One phenylalanine stands out on the helical face of this target: an aromatic ring that greasy side chains from several parts of a binder can cover at once. Around it lies a mixed surface, with acidic residues close by, basic ones at the edges and more oily ground beyond. The target is a DUF1878 family protein, and the binder is an 88-residue minibinder. Every structure here is a computed model and every verdict on binding is a prediction drawn from it; nothing was measured.

Target sequence: MVNTLESLTEPLIRIRLELLYTELLECHPEYNQLSAETDQYFKTLRDALPDQLQHTVFLYEDAQFSLQSILERSIYIQGFKDALQLFSELQNSSI

Starting binder sequence: SLSLEDYEYEEIEIESPEDIEAFFRRAGLPEERAKKLRKFLRKNIGKDLSVRAYQLEPNRILYLVYAGDEVIASISSVSGIFKIIILQ

A model of the two together, with the target as the first chain:
Amino acid sequence: MVNTLESLTEPLIRIRLELLYTELLECHPEYNQLSAETDQYFKTLRDALPDQLQHTVFLYEDAQFSLQSILERSIYIQGFKDALQLFSELQNSSI
Amino acid sequence: SLSLEDYEYEEIEIESPEDIEAFFRRAGLPEERAKKLRKFLRKNIGKDLSVRAYQLEPNRILYLVYAGDEVIASISSVSGIFKIIILQ
């Protein structure tokens, strides 16, 4: 199960994602507006749900964030692989 | 099951600003992105604050912040990346 590439890239991915989230919150007004709207919609749903569904809505939100995290990491890794492939092809063509 | 009632949790009492900082260190909350949460918790110390930490998977923790019986904030942690929702 141990993968040297995964071991080296996981801390890098974490750092890069944290910087990107920070940049979105500070520098992307539409992201900030949608994030705030999403949080308000979540609060509205939580307030309207019966007591037996209260914990379920938090689990739903957590699961959605977990799905997003999987996609983000997959996209980052794929973009890196694509860039390496592009550079490799450009190197071969320029010779 | 699909309910938090099926999960065990650890409860963390928050009675002082020092307890907030201990919680942040324990959870690994990022300093910049969690600034609003820190301020929010400081404002609410007198309201019977506690945190329930649910270990949903080895790399997934859900923290629910309670004021008495009411959840006032939710923090999802996935492999050290956080989503914070303040519900007040």

The phenylalanine is the target's F58. In the starting model the binder covered it with L62, L64, V71, S74 and L87. Nearby, the binder's R60 and S76 reached the target's D62, K83 paired with E61, and R33 paired with E18. Each step below edited the parent sequence, meaning the best design so far, and an edit was carried forward only if the result was predicted to bind better.

## Step 1: S76->A

S76 sat on the binder's strand 4, where it hydrogen-bonded to the target's D62 and rested against F65. Alanine is similar in size but has no hydroxyl.

Note re S76->A: it was predicted to weaken affinity for the target, and by a large margin. The parent sequence stayed as it was. The model no longer placed the binder reliably, so no new contacts can be read. A likely reason is that D62 lost a polar partner.

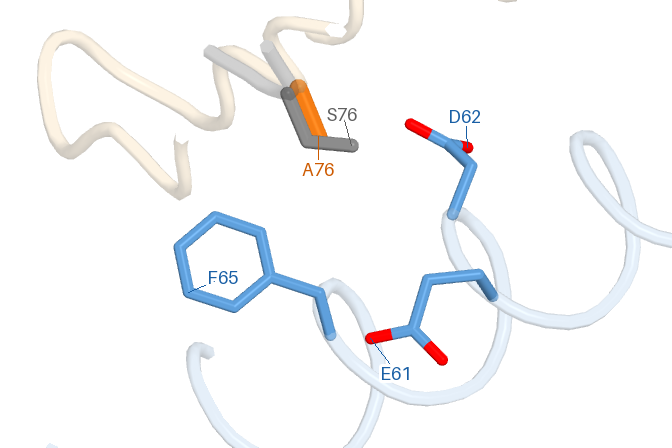
Close-up of S76->A, with the old side chain in gray, the new one in orange and the target's E61, D62 and F65 in blue. Dashes in these pictures mark polar contacts in a single prediction; some don't hold up in repeat predictions, and the text doesn't count them.

## Step 2: R60->Y

R60, on strand 3, formed a salt bridge with the target's D62 and also hydrogen-bonded to S66. Tyrosine can still hydrogen-bond, but it carries no positive charge.

Next to the parent sequence, the R60->Y variant was predicted to bind the target worse, so R60 stayed. The binder settled in a different pose, in which Y60 hydrogen-bonded to the target's E18 and lay against Y21, T22 and L25. These new contacts apparently did not make up for the lost charge pairing with D62.

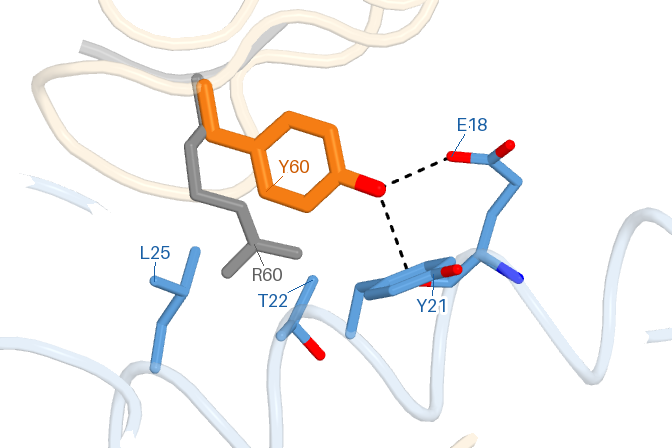
Close-up of R60->Y, with the old binder laid onto the new pose and the target's E18, Y21, T22 and L25 shown.

## Step 3: S76->N

This step returned to S76, the strand 4 serine bonded to the target's D62. Asparagine is larger, but it is also polar and uncharged.

Now, when it came to S76->N, predicted binding to the target stayed about where it was, and the parent sequence kept its serine. N76 still hydrogen-bonded to D62 and touched F65, while the binder's L56 gained a contact with D62. Keeping a polar group opposite the acid probably explains why this edit was tolerated.

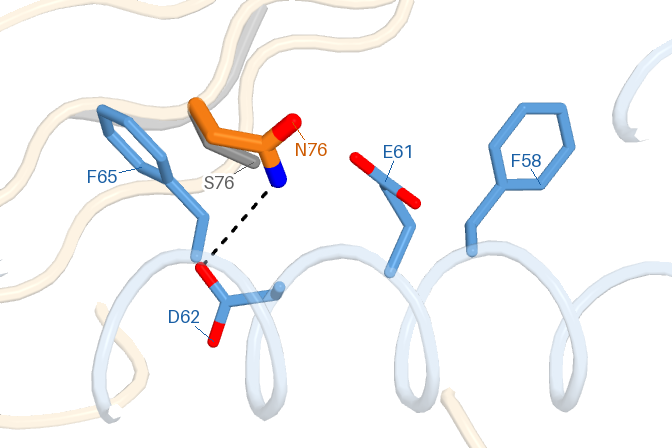
Close-up of S76->N beside the target's F58, E61, D62 and F65.

## Step 4: L62->K + V71->I + K83->M

L62, on strand 3, covered the target's F58. V71, on strand 4, touched F58 too, and its backbone hydrogen-bonded to R46. K83, on strand 5, paired with E61 and lay along F65. The edits put a charge at the first position, a larger aliphatic at the second and an uncharged side chain at the third.

The triple variant of the binder was predicted to lose a great deal of affinity, and none of its edits was kept. No dependable pose emerged. Placing a charge near F58 and removing one near E61 both look unfavorable, but the step cannot divide the blame.

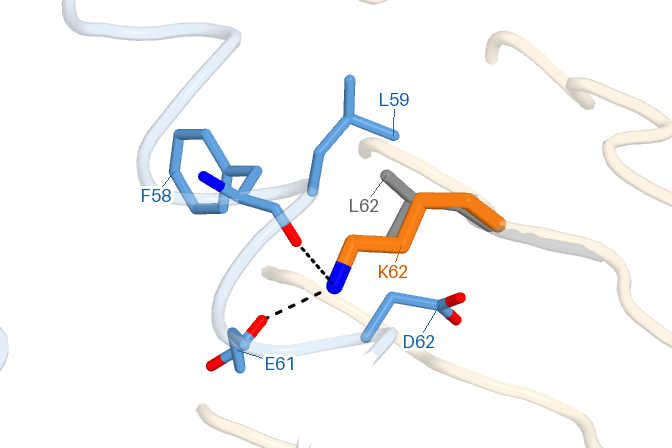
Close-up of L62->K, with the target's F58, L59, E61 and D62.

## Step 5: E32->R + S74->N + I81->V

E32, in a loop, sat near the target's E26, negative beside negative. S74, on strand 4, touched F58. I81, on strand 5, lay against R14 and Y21.

Together, E32->R + S74->N + I81->V seemed to enhance predicted affinity, a plain gain, and all three entered the parent sequence. R32 now formed a salt bridge with E26 and touched T22. V81 reached L17 as well as R14 and Y21, while N74 made only slight contact around F58. Swapping repulsion for attraction at E26 may have helped, though no edit was tested alone.

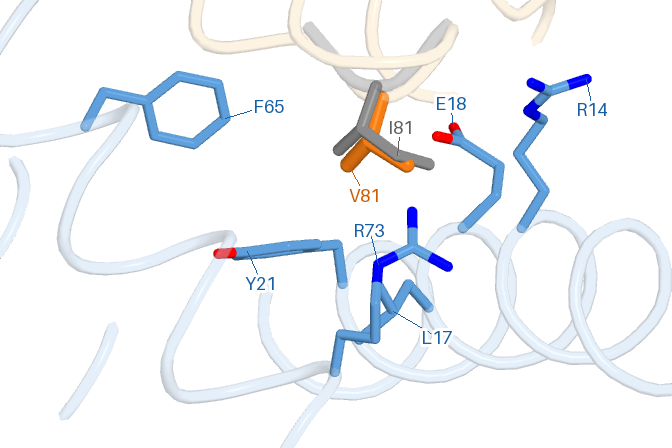
Close-up of I81->V, with the target's R14, L17, E18, Y21, F65 and R73.

## Step 6: S79->E

S79 sat in the loop between strands 4 and 5, its backbone hydrogen-bonded to the target's R14. Glutamate brought a negative charge to a spot with both basic and acidic neighbors.

The S79->E variant: no real gain, no real loss in predicted binding, and the serine stayed. E79 formed a salt bridge with the target's R73, and its backbone bonded there too, but it also came close to the acidic E10. Attraction and repulsion may roughly have canceled.

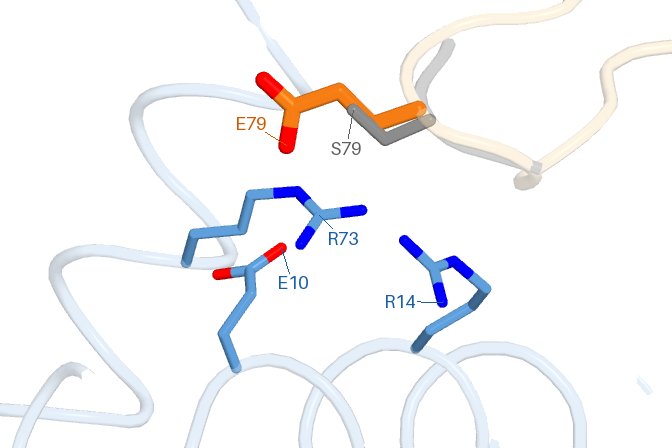
Close-up of S79->E among the target's E10, R14 and R73.

## Step 7: V71->L

V71, on strand 4, touched the target's F58 while its backbone hydrogen-bonded to R46. Leucine is just as oily, only larger.

Note re V71->L: it was predicted to weaken affinity for the target severely, and valine was retained. L71 still lay against F58 and also touched R46, but the backbone hydrogen bond was gone. The extra bulk may have cost that bond, although the contacts alone hardly account for so large a drop.

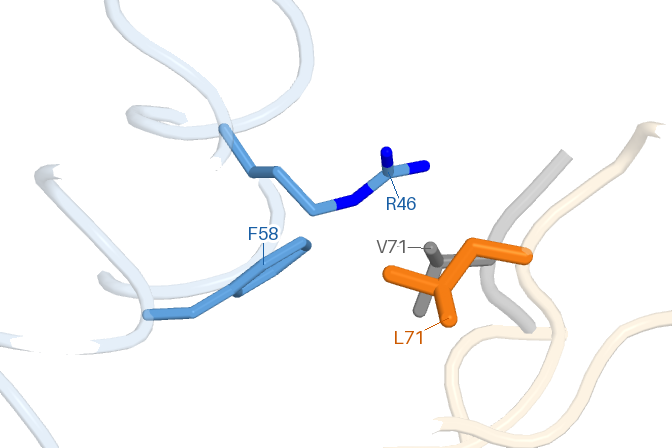
Close-up of V71->L, with the target's R46 and F58.

## Step 8: L2->N

L2, in the loop near the binder's start, made only slight contact with the target's T56 and L59. Asparagine exchanged an oily side chain for a polar one.

Next to the parent sequence, the L2->N variant was predicted to bind the target about equally well, and L2 stayed. The backbone of N2 gained a hydrogen bond to T56, while the backbone of S79 lost its bond to R14. One bond for another fits a level result.

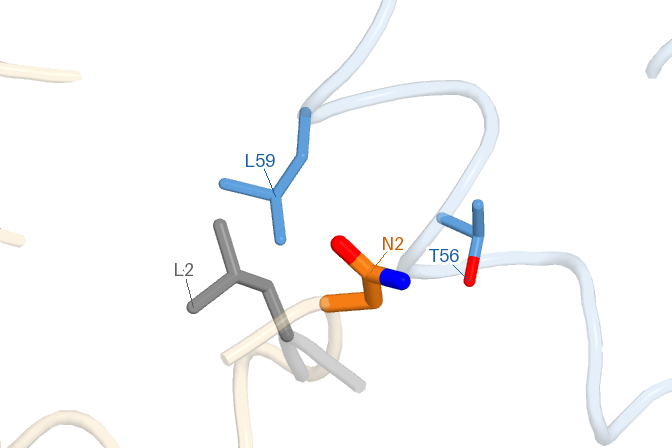
Close-up of L2->N beside the target's T56 and L59.

## Step 9: R33->I + Y66->H + F82->R

R33, in the same loop as R32, paired with the target's E18 and lay along Y21, T22 and L25. Y66, on strand 3, grazed H55, and F82, on strand 5, grazed F65.

Now, when it came to R33->I + Y66->H + F82->R, predicted binding to the target got far worse, and all three edits were dropped. I33 and H66 held no lasting contact, and R82 still only grazed F65. R32 turned from E26 to E18. Losing a positive charge beside these acids is a plausible cause, but the edits were not separated.

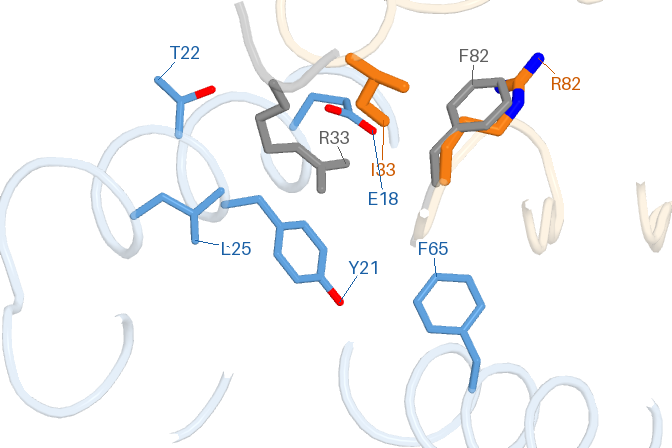
Close-up of R33->I and F82->R, with the target's E18, Y21, T22, L25 and F65.

## Step 10: V81->F

V81, on strand 5, lay against the target's R14, L17 and Y21. Phenylalanine offered a much larger, aromatic side chain.

The V81->F variant of the binder was predicted to lose affinity heavily, and valine stayed. F81 kept R14 and L17 but lost Y21. Elsewhere, R32 lost its contacts with E26 and T22, and V78 lost S69. The ring was probably too bulky here, disturbing its neighbors.

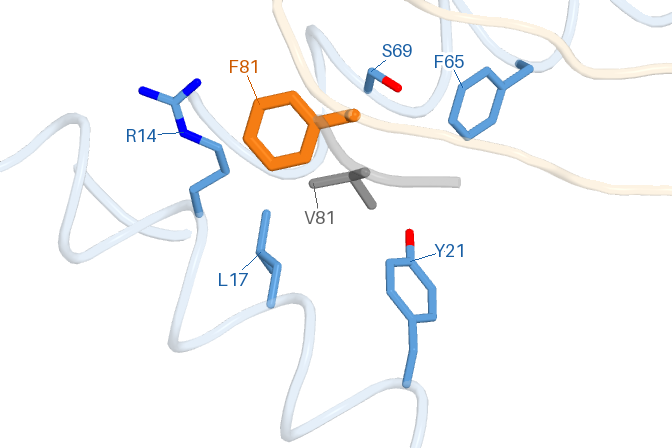
Close-up of V81->F, with the target's R14, L17, Y21, F65 and S69.

## Step 11: R33->M + V71->W + K83->Y

These edits revisited three positions: R33, paired with the target's E18; V71, against F58 with its backbone bonded to R46; and K83, paired with E61. The first and third gave up a positive charge, and the second gained a large ring.

Together, R33->M + V71->W + K83->Y seemed to diminish predicted affinity drastically, so the parent sequence was unchanged. The model gave no trustworthy placement. Two lost charges facing acids may have contributed, as may the bulk at 71, but their shares are unknown.

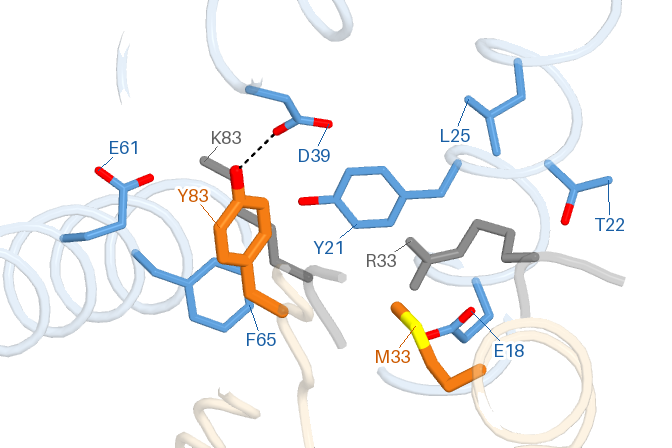
Close-up of K83->Y and R33->M, with the target's E18, Y21, T22, L25, D39, E61 and F65.

## Step 12: L64->A + Y66->T + L87->M

L64, on strand 3, covered the target's F58. Y66, on the same strand, grazed H55. L87, in the loop near the binder's end, touched F42 and R46, and its backbone bonded to K43.

The L64->A + Y66->T + L87->M variant: a drop, predicted to bind the target far worse. A64 and T66 lost their contacts, whereas M87 held F42 and R46 and added F58. Alanine was probably too small to cover F58, though the step did not isolate it.

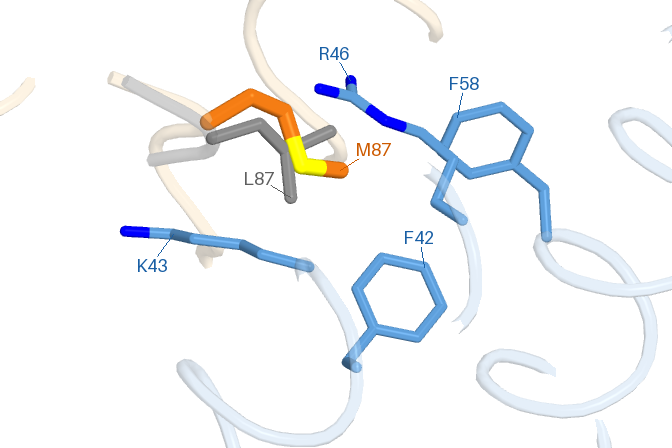
Close-up of L87->M among the target's F42, K43, R46 and F58.

## Step 13: Q88->D

Q88, the binder's last residue, made slight contact with the target's K43. Aspartate introduced a negative charge near that lysine.

Note re Q88->D: it was predicted to leave affinity for the target about as it was, and the glutamine remained. The backbone of D88 gained a hydrogen bond to K43, just as the backbone of L87 lost one to the same residue. That looks like an even trade.

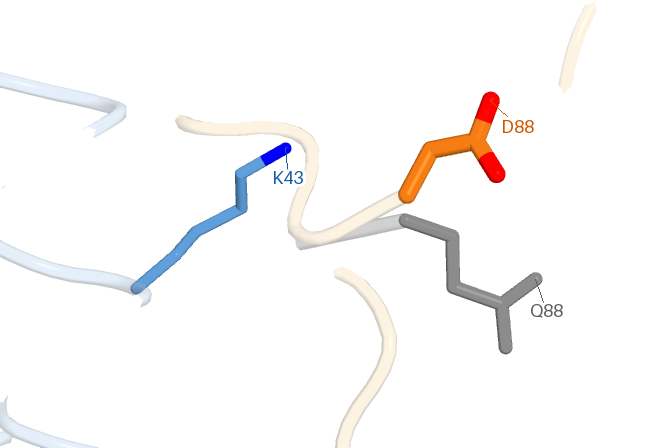
Close-up of Q88->D beside the target's K43.

## Step 14: E70->R + V78->L + F82->V

E70, on strand 4, grazed the target's R46. V78, at the far end of that strand, lay against F65, S66 and S69. F82, on strand 5, grazed F65.

Next to the parent sequence, the triple variant was predicted to bind the target about equally well, and none of its edits was adopted. L78 kept S66 and S69 but gave up F65, while its backbone gained a hydrogen bond to R73. R70 lost its contact, and V82 still grazed F65. These mixed changes fit a level result.

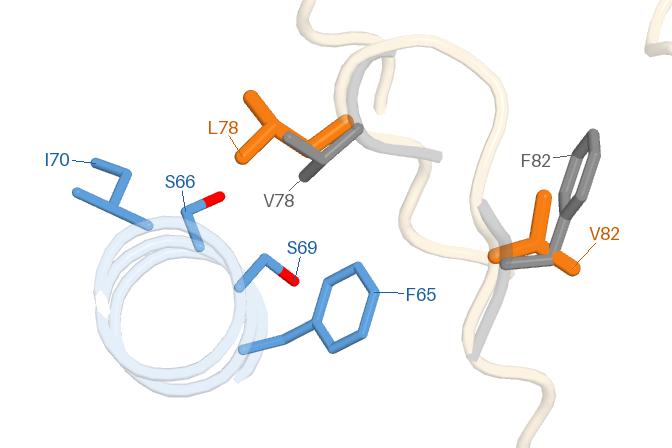
Close-up of V78->L and F82->V, with the target's F65, S66, S69 and I70.

## Step 15: V78->Y

Here V78, against the target's F65, S66 and S69, was edited alone. Tyrosine is larger, aromatic and partly polar.

Now, when it came to V78->Y, predicted binding to the target got better, a plain gain, and Y78 joined the parent sequence. It kept all three contacts and added I70 and R73, with its backbone hydrogen-bonded to R73. L78 had made that same bond without a net gain, so the broader contact of the large ring is the likelier reason.

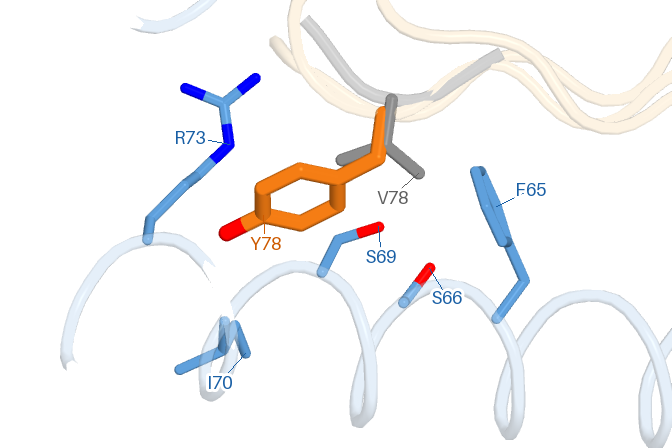
Close-up of V78->Y, with the target's F65, S66, S69, I70 and R73.

## Step 16: L64->V

L64, the strand 3 leucine over the target's F58, was now edited alone. Valine is also oily, but smaller.

The L64->V variant of the binder was predicted to lose affinity, and leucine stayed. V64 only grazed F58, and L87 lost its contact there, although L4 gained one. The shorter side chain probably covered the ring less well.

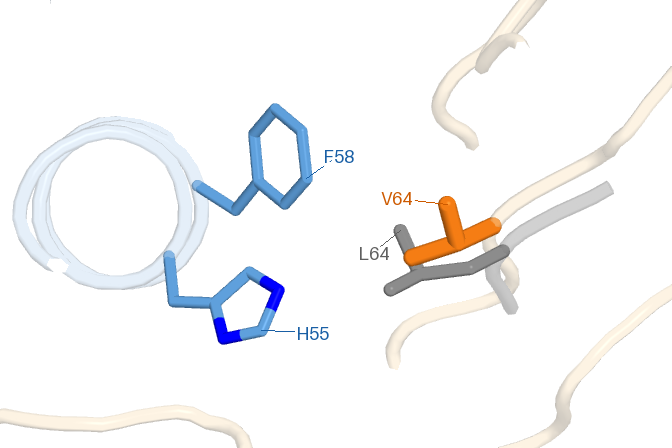
Close-up of L64->V beside the target's H55 and F58.

## Step 17: L4->I + R33->K + R60->E

L4, in an early loop, lay against the target's H55 and L59. R33 paired with E18, and R60 with D62. The edits reshaped an oily side chain, kept a positive charge and reversed another.

Together, L4->I + R33->K + R60->E seemed to diminish predicted affinity sharply, and the parent sequence was kept. No reliable pose was found. Setting a negative E60 toward the acidic D62 is the most obvious liability, but it was not tested alone.

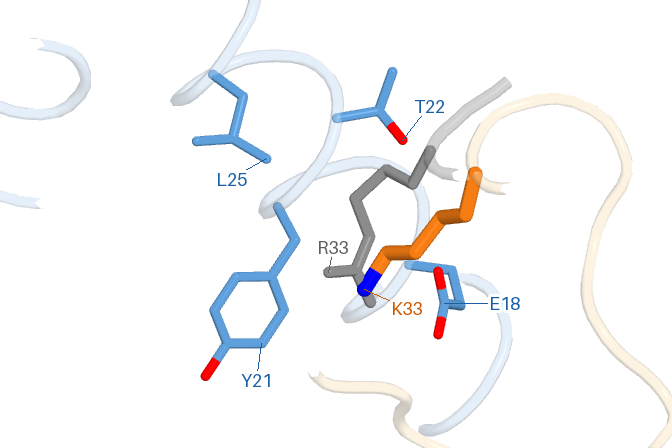
Close-up of R33->K, with the variant laid onto the earlier design's pose and the target's E18, Y21, T22 and L25 shown.

## Step 18: L2->E + L62->I + S76->R

L2 grazed the target's L59, L62 covered F58, and S76 hydrogen-bonded to D62 while touching F65. The edits brought in a negative charge, a differently branched aliphatic and a long positive side chain.

The L2->E + L62->I + S76->R variant: another drop, predicted to bind the target far worse. The binder again had no dependable placement. Arginine might have been expected to suit D62, so charge alone does not explain the result; its size may have been a problem, but the edits were not separated.

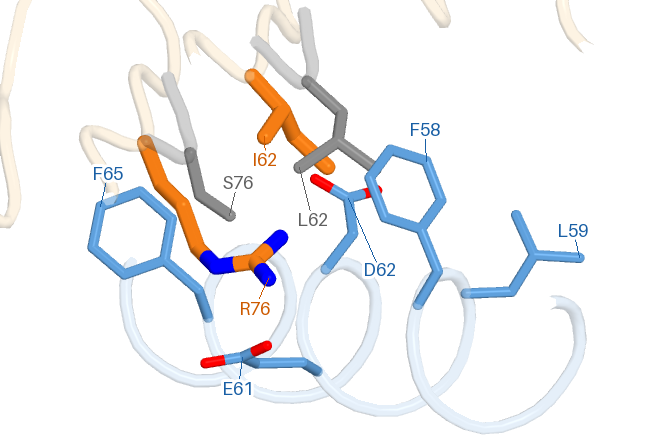
Close-up of S76->R and L62->I, with the target's F58, L59, E61, D62 and F65.

## What this target wants from a binder

The best design was the parent sequence from step 15, carrying E32->R, S74->N, I81->V and V78->Y. It was predicted to bind far better than the starting design.

Final binder sequence: SLSLEDYEYEEIEIESPEDIEAFFRRAGLPERRAKKLRKFLRKNIGKDLSVRAYQLEPNRILYLVYAGDEVIANISSYSGVFKIIILQ

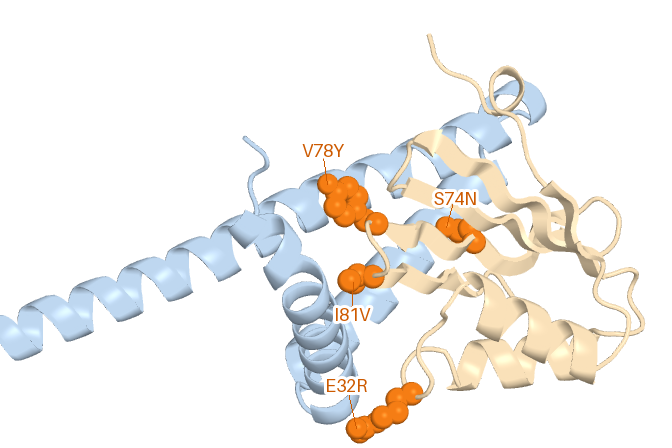
The whole final complex, with the target in pale blue, the binder in pale orange and the side chains that differ from the start as orange spheres.

The predictions favored a close-fitting oily cover over the target's F58. At 64, leucine did better than valine; at 71, valine did far better than leucine. Oiliness was therefore not enough: size had to suit each position. Leucine at 62 was changed only in combinations, all of which fared badly.

Around that center, the predictions favored side chains matched to the target's acids. Arginine at 60 faced D62, and tyrosine there was worse. Position 76 called for a small or medium polar group, with serine and asparagine about equal and alanine far worse. Arginine at 33 and lysine at 83 faced E18 and E61. Every variant that changed them failed, but always alongside other edits, so keeping them is prudent rather than proven. Arginine at 32, opposite E26, came in with a winning group and shares its credit.

At 78, a large aromatic was favored, reaching across F65, S66, S69, I70 and R73. At 81, valine served well and phenylalanine was far worse. Positions 2, 79 and 88 tolerated the single edits tried there, so they offer freedom more than affinity.

The things to avoid, as far as these models show, are bulk at 71 and 81, a shortened side chain at 64, and the loss of the polar group at 76 or the positive charge at 60.